# Side-chain edits in a minibinder designed against a Tsukamurella MarR family regulator

Target, a MarR family transcriptional regulator from Tsukamurella (possibly one domain of it): MGSTDEARWLSEAEMAAWLPLINIAMQLPAKLDTQLRSDSGLTHYEFMVLSQLSQAEGRKMGLSALADAANSSPSRLSHVLRKLGESGWLVRHATGRSAYAELTADGLAVLDAAARGHVEEVRRRVFDSLDPGDVKALATVLPKISASLGDPGSHSGHRGQATQQEIPRRA

Starting minibinder, 76 residues: SLRRFIQQLMDQVFDEPEENGGDSWLLLDQALILIQMASGDPELKQEVKQRFIDFIEKHRDRVEDADEFLEKIRAA

Structure prediction before any mutation:
Amino acid sequence: MGSTDEARWLSEAEMAAWLPLINIAMQLPAKLDTQLRSDSGLTHYEFMVLSQLSQAEGRKMGLSALADAANSSPSRLSHVLRKLGESGWLVRHATGRSAYAELTADGLAVLDAAARGHVEEVRRRVFDSLDPGDVKALATVLPKISASLGDPGSHSGHRGQATQQEIPRRA
Amino acid sequence: SLRRFIQQLMDQVFDEPEENGGDSWLLLDQALILIQMASGDPELKQEVKQRFIDFIEKHRDRVEDADEFLEKIRAA
């Protein structure tokens, strides 16, 4: 039952999946960032922060929850919040020892303007080369990997747990 | 072969500087991934760290928050 003394090396099939997966993890965020900066002036991380806020109740989110949702350090988030605040796209509030960020109307507008181009780039980079069976396979297997990287489960009573939902839902 | 793979990934990062020059935090994320992958090979881990450190020092005008990134990379 316990772990073995021997290394659990990857099989040939596992390696054939692993190498593309790592290449995607390294390159896809950079490609999306280039598109967002070129088309909308937002970095990929800025887009993700605004997107998280737009989906939060009241378009507000505590800084700890926002850092968790963006899977980032407090210092990275603090820096980005300062930049987005200077642009007028969000406001930071302090309440006693707590702090939160709130999306402004201008922030929502810049996010909405950026979203279509971003979705088109995601389609171009990821989905246009896939058939429906490929997409279904990804939807089946990727959540298993995502769950093993972190458990978003919460007993805090949050309804709609914050997830990294980069792409707005289509109606 | 893990060493070669990690070195190839680093080469890709530094062969496309325009894609990485726009968001310095993407560069940090890439560094931390490669450092973690190299954790079982101390010489490779140091090689990965040093390549990112050298890049950041050389391109401080294009790397936002360079001192913070260097601190995180050295600590990793």

The site is largely helical. In the starting model, the binder's first two helices cover target Leu19, Ile22 and Met26, and binder Glu16 and Glu19 pair with target Lys31. Binder Asp23, Trp25 and Asp29 surround target Arg76, while a later loop reaches target His79.

All structures and binding outcomes described here are computed, and none has been measured. Each candidate is compared with the parent sequence, the best design up to that point. Edits always refer to the binder.

## 1. p.Glu19Ser + p.Asp23Tyr + p.Gln30Phe

This candidate is predicted to destabilize the complex. In the parent sequence, binder Glu19 and Asp23 form salt bridges with target Lys31 and Arg76, respectively, and binder Gln30 hydrogen-bonds to the backbone of target Met26. The replacements remove both charges and the amide, which may explain the result. The candidate cannot be placed reliably, however, and no single edit can be blamed.

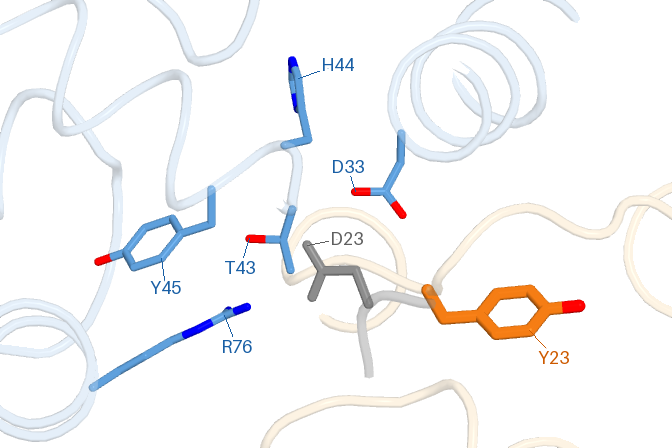
The p.Asp23Tyr edit near target Asp33, Thr43, Tyr45 and Arg76, with the old side chain in gray, the new one in orange and target residues in blue. The close-ups each come from a single predicted structure, whose polar contacts are dashed; a bond that most other predictions lack is treated as absent in the text.

## 2. p.Trp25Gln + p.Asp29Glu

Predicted affinity is lower. Both original residues engage target Arg76, Trp25 by lying against it and Asp29 through a salt bridge. Glutamine gives up the broad aromatic face that suits an arginine, and glutamate holds the negative charge farther from the backbone. Either change could matter, but the modelled pose is too uncertain to tell.

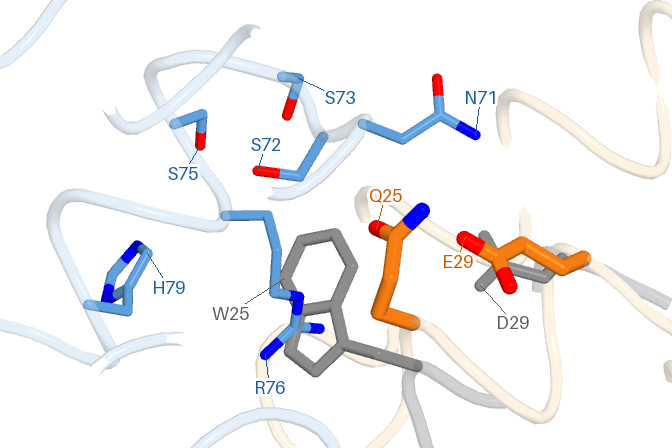
The p.Trp25Gln + p.Asp29Glu edits near target Ser75, Arg76 and His79.

## 3. p.Phe5Tyr + p.Asp65Glu

These edits are predicted to be harmless but bring no gain, and the parent sequence stands. In the first helix, Phe5 touches target Leu19 and Ile22, whereas Tyr5 keeps only Leu19. In the loop, Asp65 hydrogen-bonds to target His79, which the longer Glu65 only grazes. A new hydrogen bond between binder Gln12 and target Gln27 may offset these losses.

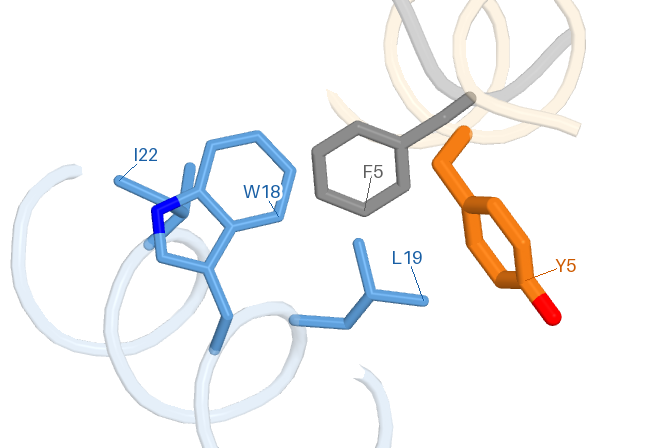
The p.Phe5Tyr edit near target Trp18, Leu19 and Ile22.

## 4. p.Ile33Phe + p.Asp65Thr

Predicted affinity is essentially unchanged, and neither edit is kept. In the second helix, Ile33 rests against target Met26, and the larger Phe33 also reaches target Ile22. Thr65 makes no lasting contact with the target, while binder Gln12 again bonds to target Gln27. Gains and losses may cancel, or the bond from binder Asp65 to target His79 may contribute little.

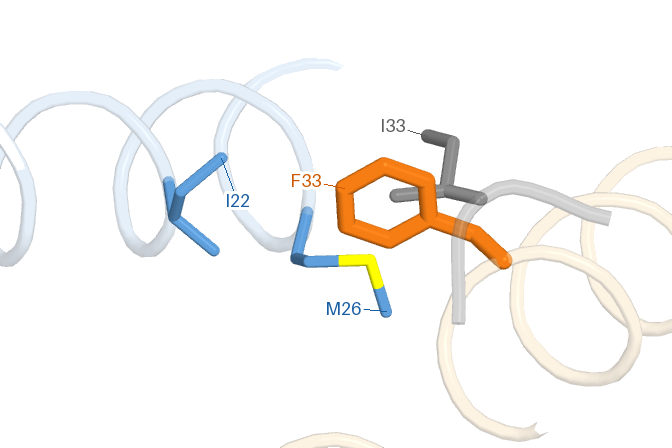
The p.Ile33Phe edit near target Ile22 and Met26.

## 5. p.Val13Trp + p.Trp25Glu

The pair is predicted to impair binding. Val13 only brushes target Met26, and tryptophan may be too bulky for its place in the first helix. Glu25 could in principle pair with target Arg76, but it removes the ring that lay against that residue. No dependable pose emerges to test either idea, although this is the second setback to involve a polar replacement for Trp25.

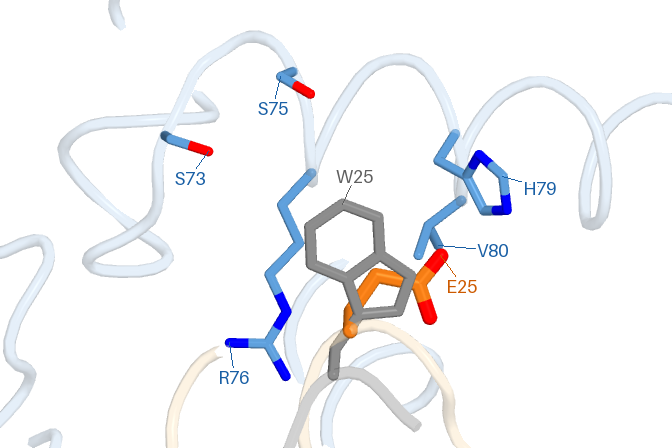
The p.Trp25Glu edit near target Ser75, Arg76 and His79.

## 6. p.Gln12Asp + p.Leu26Asn

The predicted effect is neutral, so the parent sequence is retained. Gln12 lies at the fringe of target Asn23 and Gln27, and Leu26 nestles against target Pro29, Ala30 and Asp33. Asparagine might be expected to weaken that mostly nonpolar contact. The contacts do not explain the outcome, and with the pose uncertain, it is weak evidence that Leu26 is dispensable.

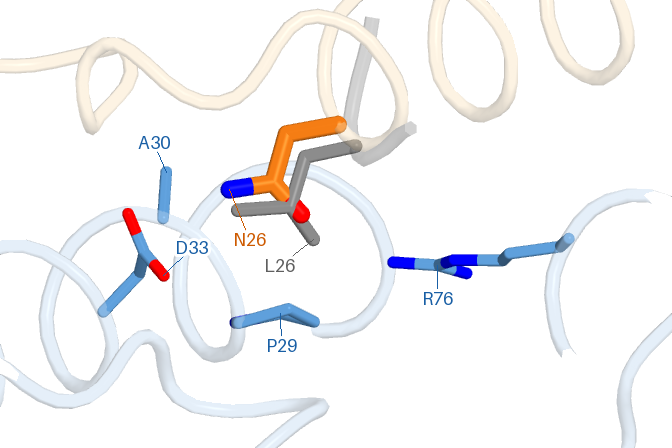
The p.Leu26Asn edit near target Pro29, Ala30, Asp33 and Arg76.

## 7. p.Phe5Trp + p.Leu34Tyr

Together these edits are predicted to be harmful. Phe5 covers target Leu19 and Ile22, and Leu34 sits against target Met26. Both replacements are larger and bring a polar group to a hydrophobic surface. Crowding is a plausible cause, but remains an inference because the binder's position is unresolved.

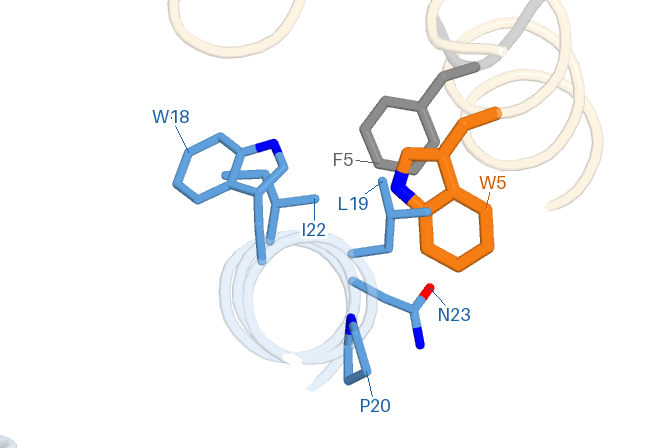
The p.Phe5Trp edit near target Trp18, Leu19, Ile22 and Asn23.

## 8. p.Glu64Ser + p.Glu68Ser

Predicted binding stays about level, and the edits are not adopted. In the parent sequence, loop residue Glu64 hydrogen-bonds to target His79, and Glu68 in the fourth helix bonds to target Ser75. Serine is probably too short to reproduce either interaction, though the new pose is unreliable. The bonds may be worth little, as is common where water competes for polar groups.

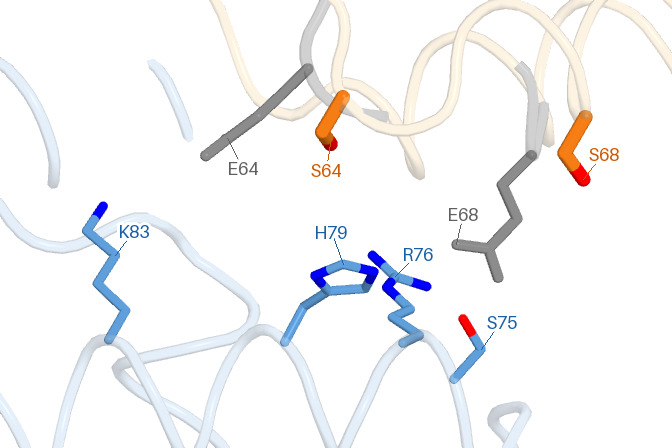
The p.Glu64Ser + p.Glu68Ser edits near target Ser75, Arg76, His79 and Lys83.

## 9. p.Glu19Met + p.Glu68Asp

This candidate is predicted neither to stabilize nor to destabilize the complex, and it is set aside. Glu19 had a salt bridge with target Lys31 and Glu68 a hydrogen bond with target Ser75, but neither replacement holds a steady contact. Binder Asp65 also loses its bond to target His79. The small consequence suggests that these polar links are not the main source of predicted affinity.

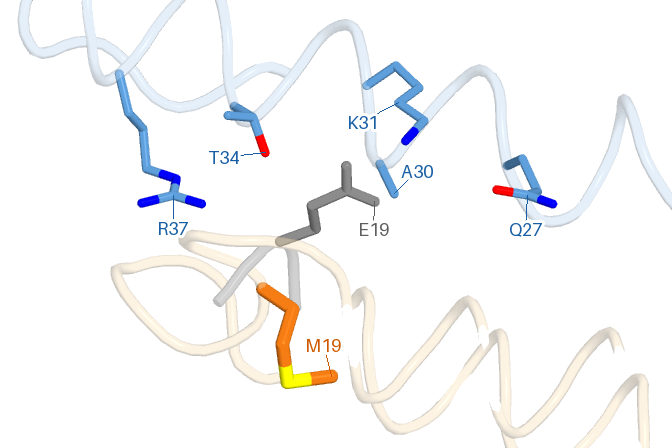
The p.Glu19Met edit near target Ala30, Lys31, Thr34 and Arg37.

## 10. p.Gln12Leu + p.Glu16Arg

Here predicted affinity is lower. Leu12 puts a nonpolar group where glutamine skimmed the polar target residues Asn23 and Gln27. Arg16 reverses the charge of a residue that formed a salt bridge with target Lys31. Repulsion is a reasonable suspect, but there is no trustworthy pose and the edits are not tested separately.

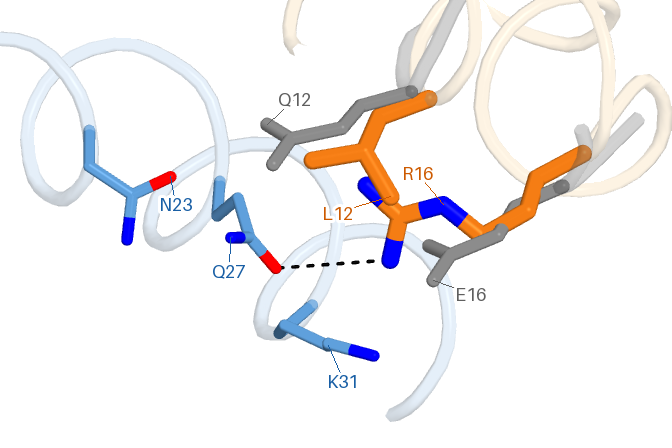
The p.Gln12Leu + p.Glu16Arg edits near target Asn23, Gln27 and Lys31.

## 11. p.Gln12Lys + p.Asp65Phe

The pair is predicted to improve binding, and this candidate becomes the parent sequence. Like the glutamine before it, Lys12 makes only glancing contact with target Asn23 and Gln27. Phe65 gives up the hydrogen bond to target His79 but still lies against that residue. An aromatic ring may suit the histidine better than aspartate, glutamate or threonine does, although Lys12 could equally contribute.

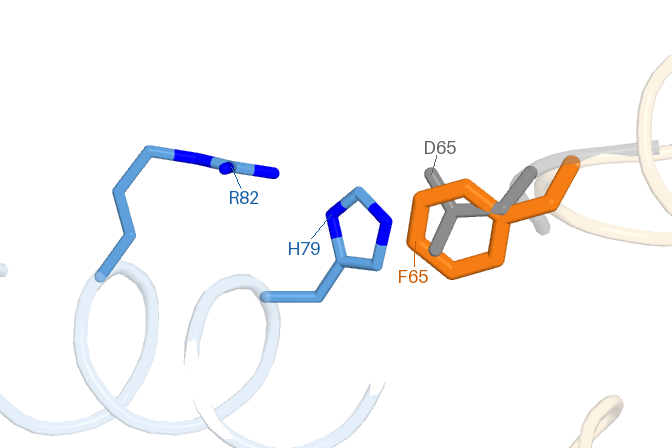
The p.Asp65Phe edit near target His79 and Arg82.

## 12. p.Asp23Phe + p.Met37Val

These edits are predicted to stabilize the complex, and both are carried forward. Asp23 paired with target Arg76 but also sat near the like charge of target Asp33. Phe23 loses both the attraction and the repulsion and has no stable contact of its own. Val37 touches target Ile22, as methionine did.

Elsewhere, binder Phe5 gains target Asn23, binder Glu19 forms a backbone hydrogen bond with target Thr34, and binder Asn20 bonds to target Lys31. The benefit may therefore come from a reseating of the first helix.

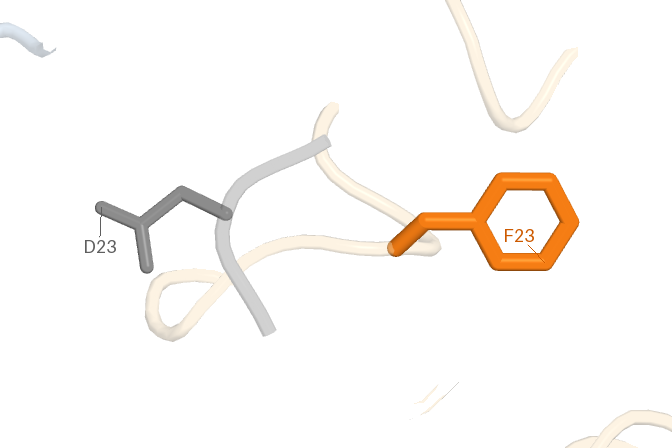
The p.Asp23Phe edit, with the old binder superimposed on the new pose and no target residue near enough to be drawn.

## 13. p.Phe5Leu + p.Glu16His

Predicted affinity is higher, making this the new parent sequence. Leu5 keeps target Leu19 and Ile22 but does not reach target Asn23. Glu16 no longer had a steady target contact, and His16 has none either. Binder Leu2 now meets target Leu19 and binder Trp25 meets target His79, while the contacts from binder Asn20 to target Lys31 and binder Ile33 to target Ala25 disappear. This exchange does not clearly explain the gain.

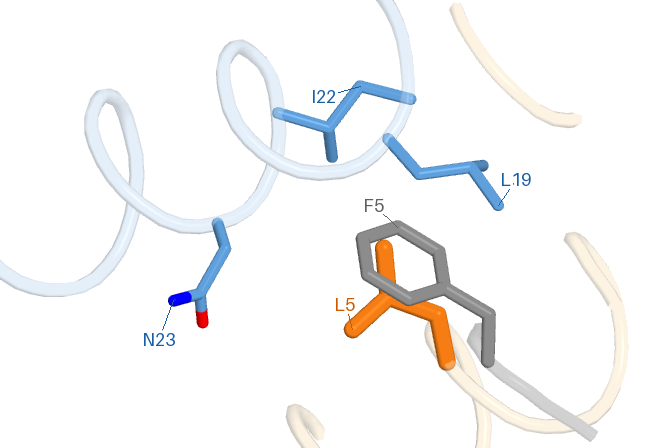
The p.Phe5Leu edit near target Leu19, Ile22 and Asn23.

## 14. p.Leu5Phe + p.Pro17Trp + p.Phe23Asp

These edits, two of which restore starting residues, are predicted to be helpful and are all retained. Phe5 regains target Asn23. Asp23 recovers its salt bridge with target Arg76, touches target Thr43 and makes a backbone hydrogen bond with target Asp33, despite their like charges. Neither Pro17 nor Trp17 engages the target consistently.

Binder His16 now lies against target Ala30 and Lys31, and binder Leu9 reaches target Asn23. The recently gained contacts of binder Leu2, Glu19 and Trp25 are lost. Replacing a proline may let the first helix settle differently, but that edit is not isolated. The reversions show that an edit present in an improved candidate need not have caused the improvement.

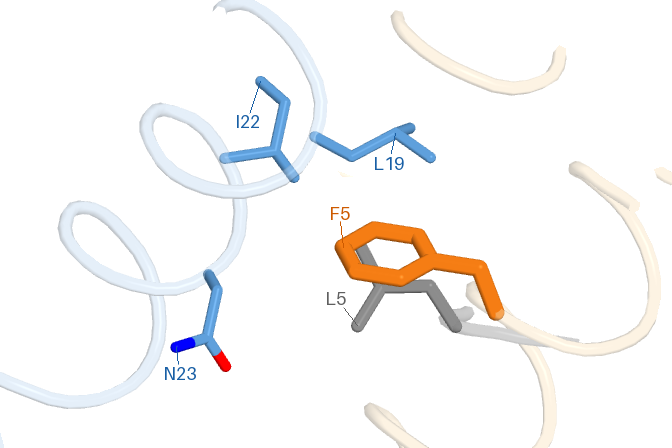
The p.Leu5Phe edit near target Leu19, Ile22 and Asn23.

## 15. p.Asn20His + p.Trp25Tyr

The edits are predicted to be harmless, with no advantage over the parent sequence, which is kept. His20 preserves asparagine's contact with target Thr34 and adds a backbone hydrogen bond with target Arg37. Tyr25 lies against target Arg76 as tryptophan did. Alongside the glutamine and glutamate candidates, this is consistent with a preference for an aromatic ring at position 25.

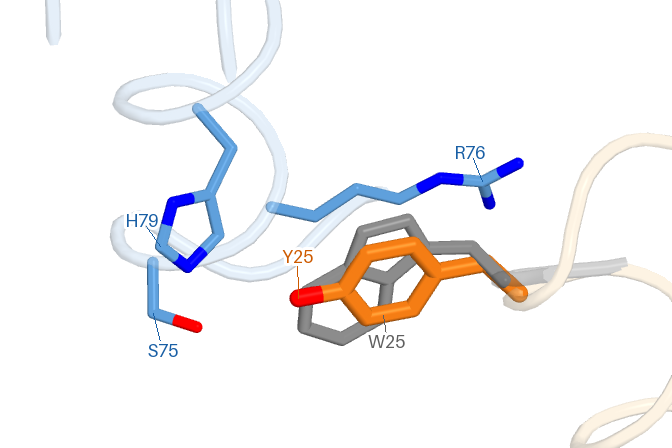
The p.Trp25Tyr edit near target Ser75, Arg76 and His79.

## Final design

The best design overall is candidate 14: SLRRFIQQLMDKVFDHWEENGGDSWLLLDQALILIQVASGDPELKQEVKQRFIDFIEKHRDRVEFADEFLEKIRAA

Relative to the start, it carries p.Gln12Lys + p.Glu16His + p.Pro17Trp + p.Met37Val + p.Asp65Phe. Its predicted binding is far better, and its interface is modelled with confidence. In this final model, binder Lys12 rests against target Gln27, and binder His16 hydrogen-bonds to target Thr34 and the backbone of target Ala30.

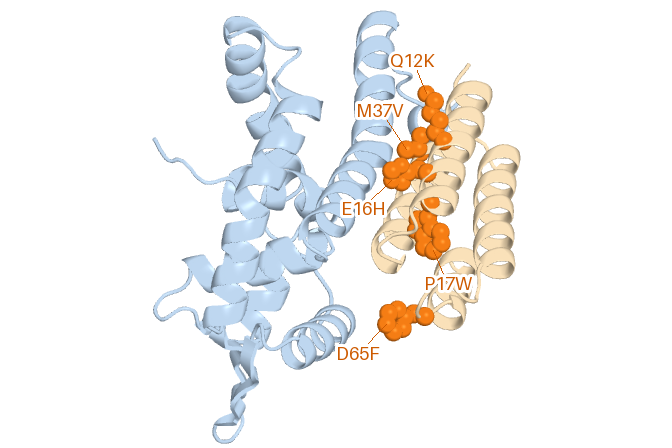
The final complex, with the target in pale blue, the binder in pale orange and side chains that differ from the start as orange spheres.

## What the predictions favor against this target

The predictions favor a hydrophobic face over target Leu19, Ile22 and Met26, supplied by binder Phe5, Leu9, Val13, Ile33, Leu34 and Val37. Binder Leu26 extends it to target Pro29, and binder Gln30 adds a hydrogen bond to the backbone of target Met26. Position 5 accepts phenylalanine, leucine or tyrosine.

Target Arg76 appears best served by an aromatic residue at binder position 25, flanked by Asp29 and Asp23, although a candidate lacking Asp23 also improved. The best model places binder Phe65 against target His79, binder His16 beside target Ala30, Lys31 and Thr34, and binder Lys12 at target Gln27. Trp17 accompanies these without a direct contact. The starting polar links from binder positions 19, 64 and 68 seem to matter less.

The predictions argue against added bulk at the hydrophobic face (Trp5 with Tyr34, or Trp13), glutamine or glutamate at position 25, arginine at position 16 facing target Lys31, and replacing Glu19, Asp23 and Gln30 together. Each caution comes from combined edits with uncertain poses, so none is established for a single residue.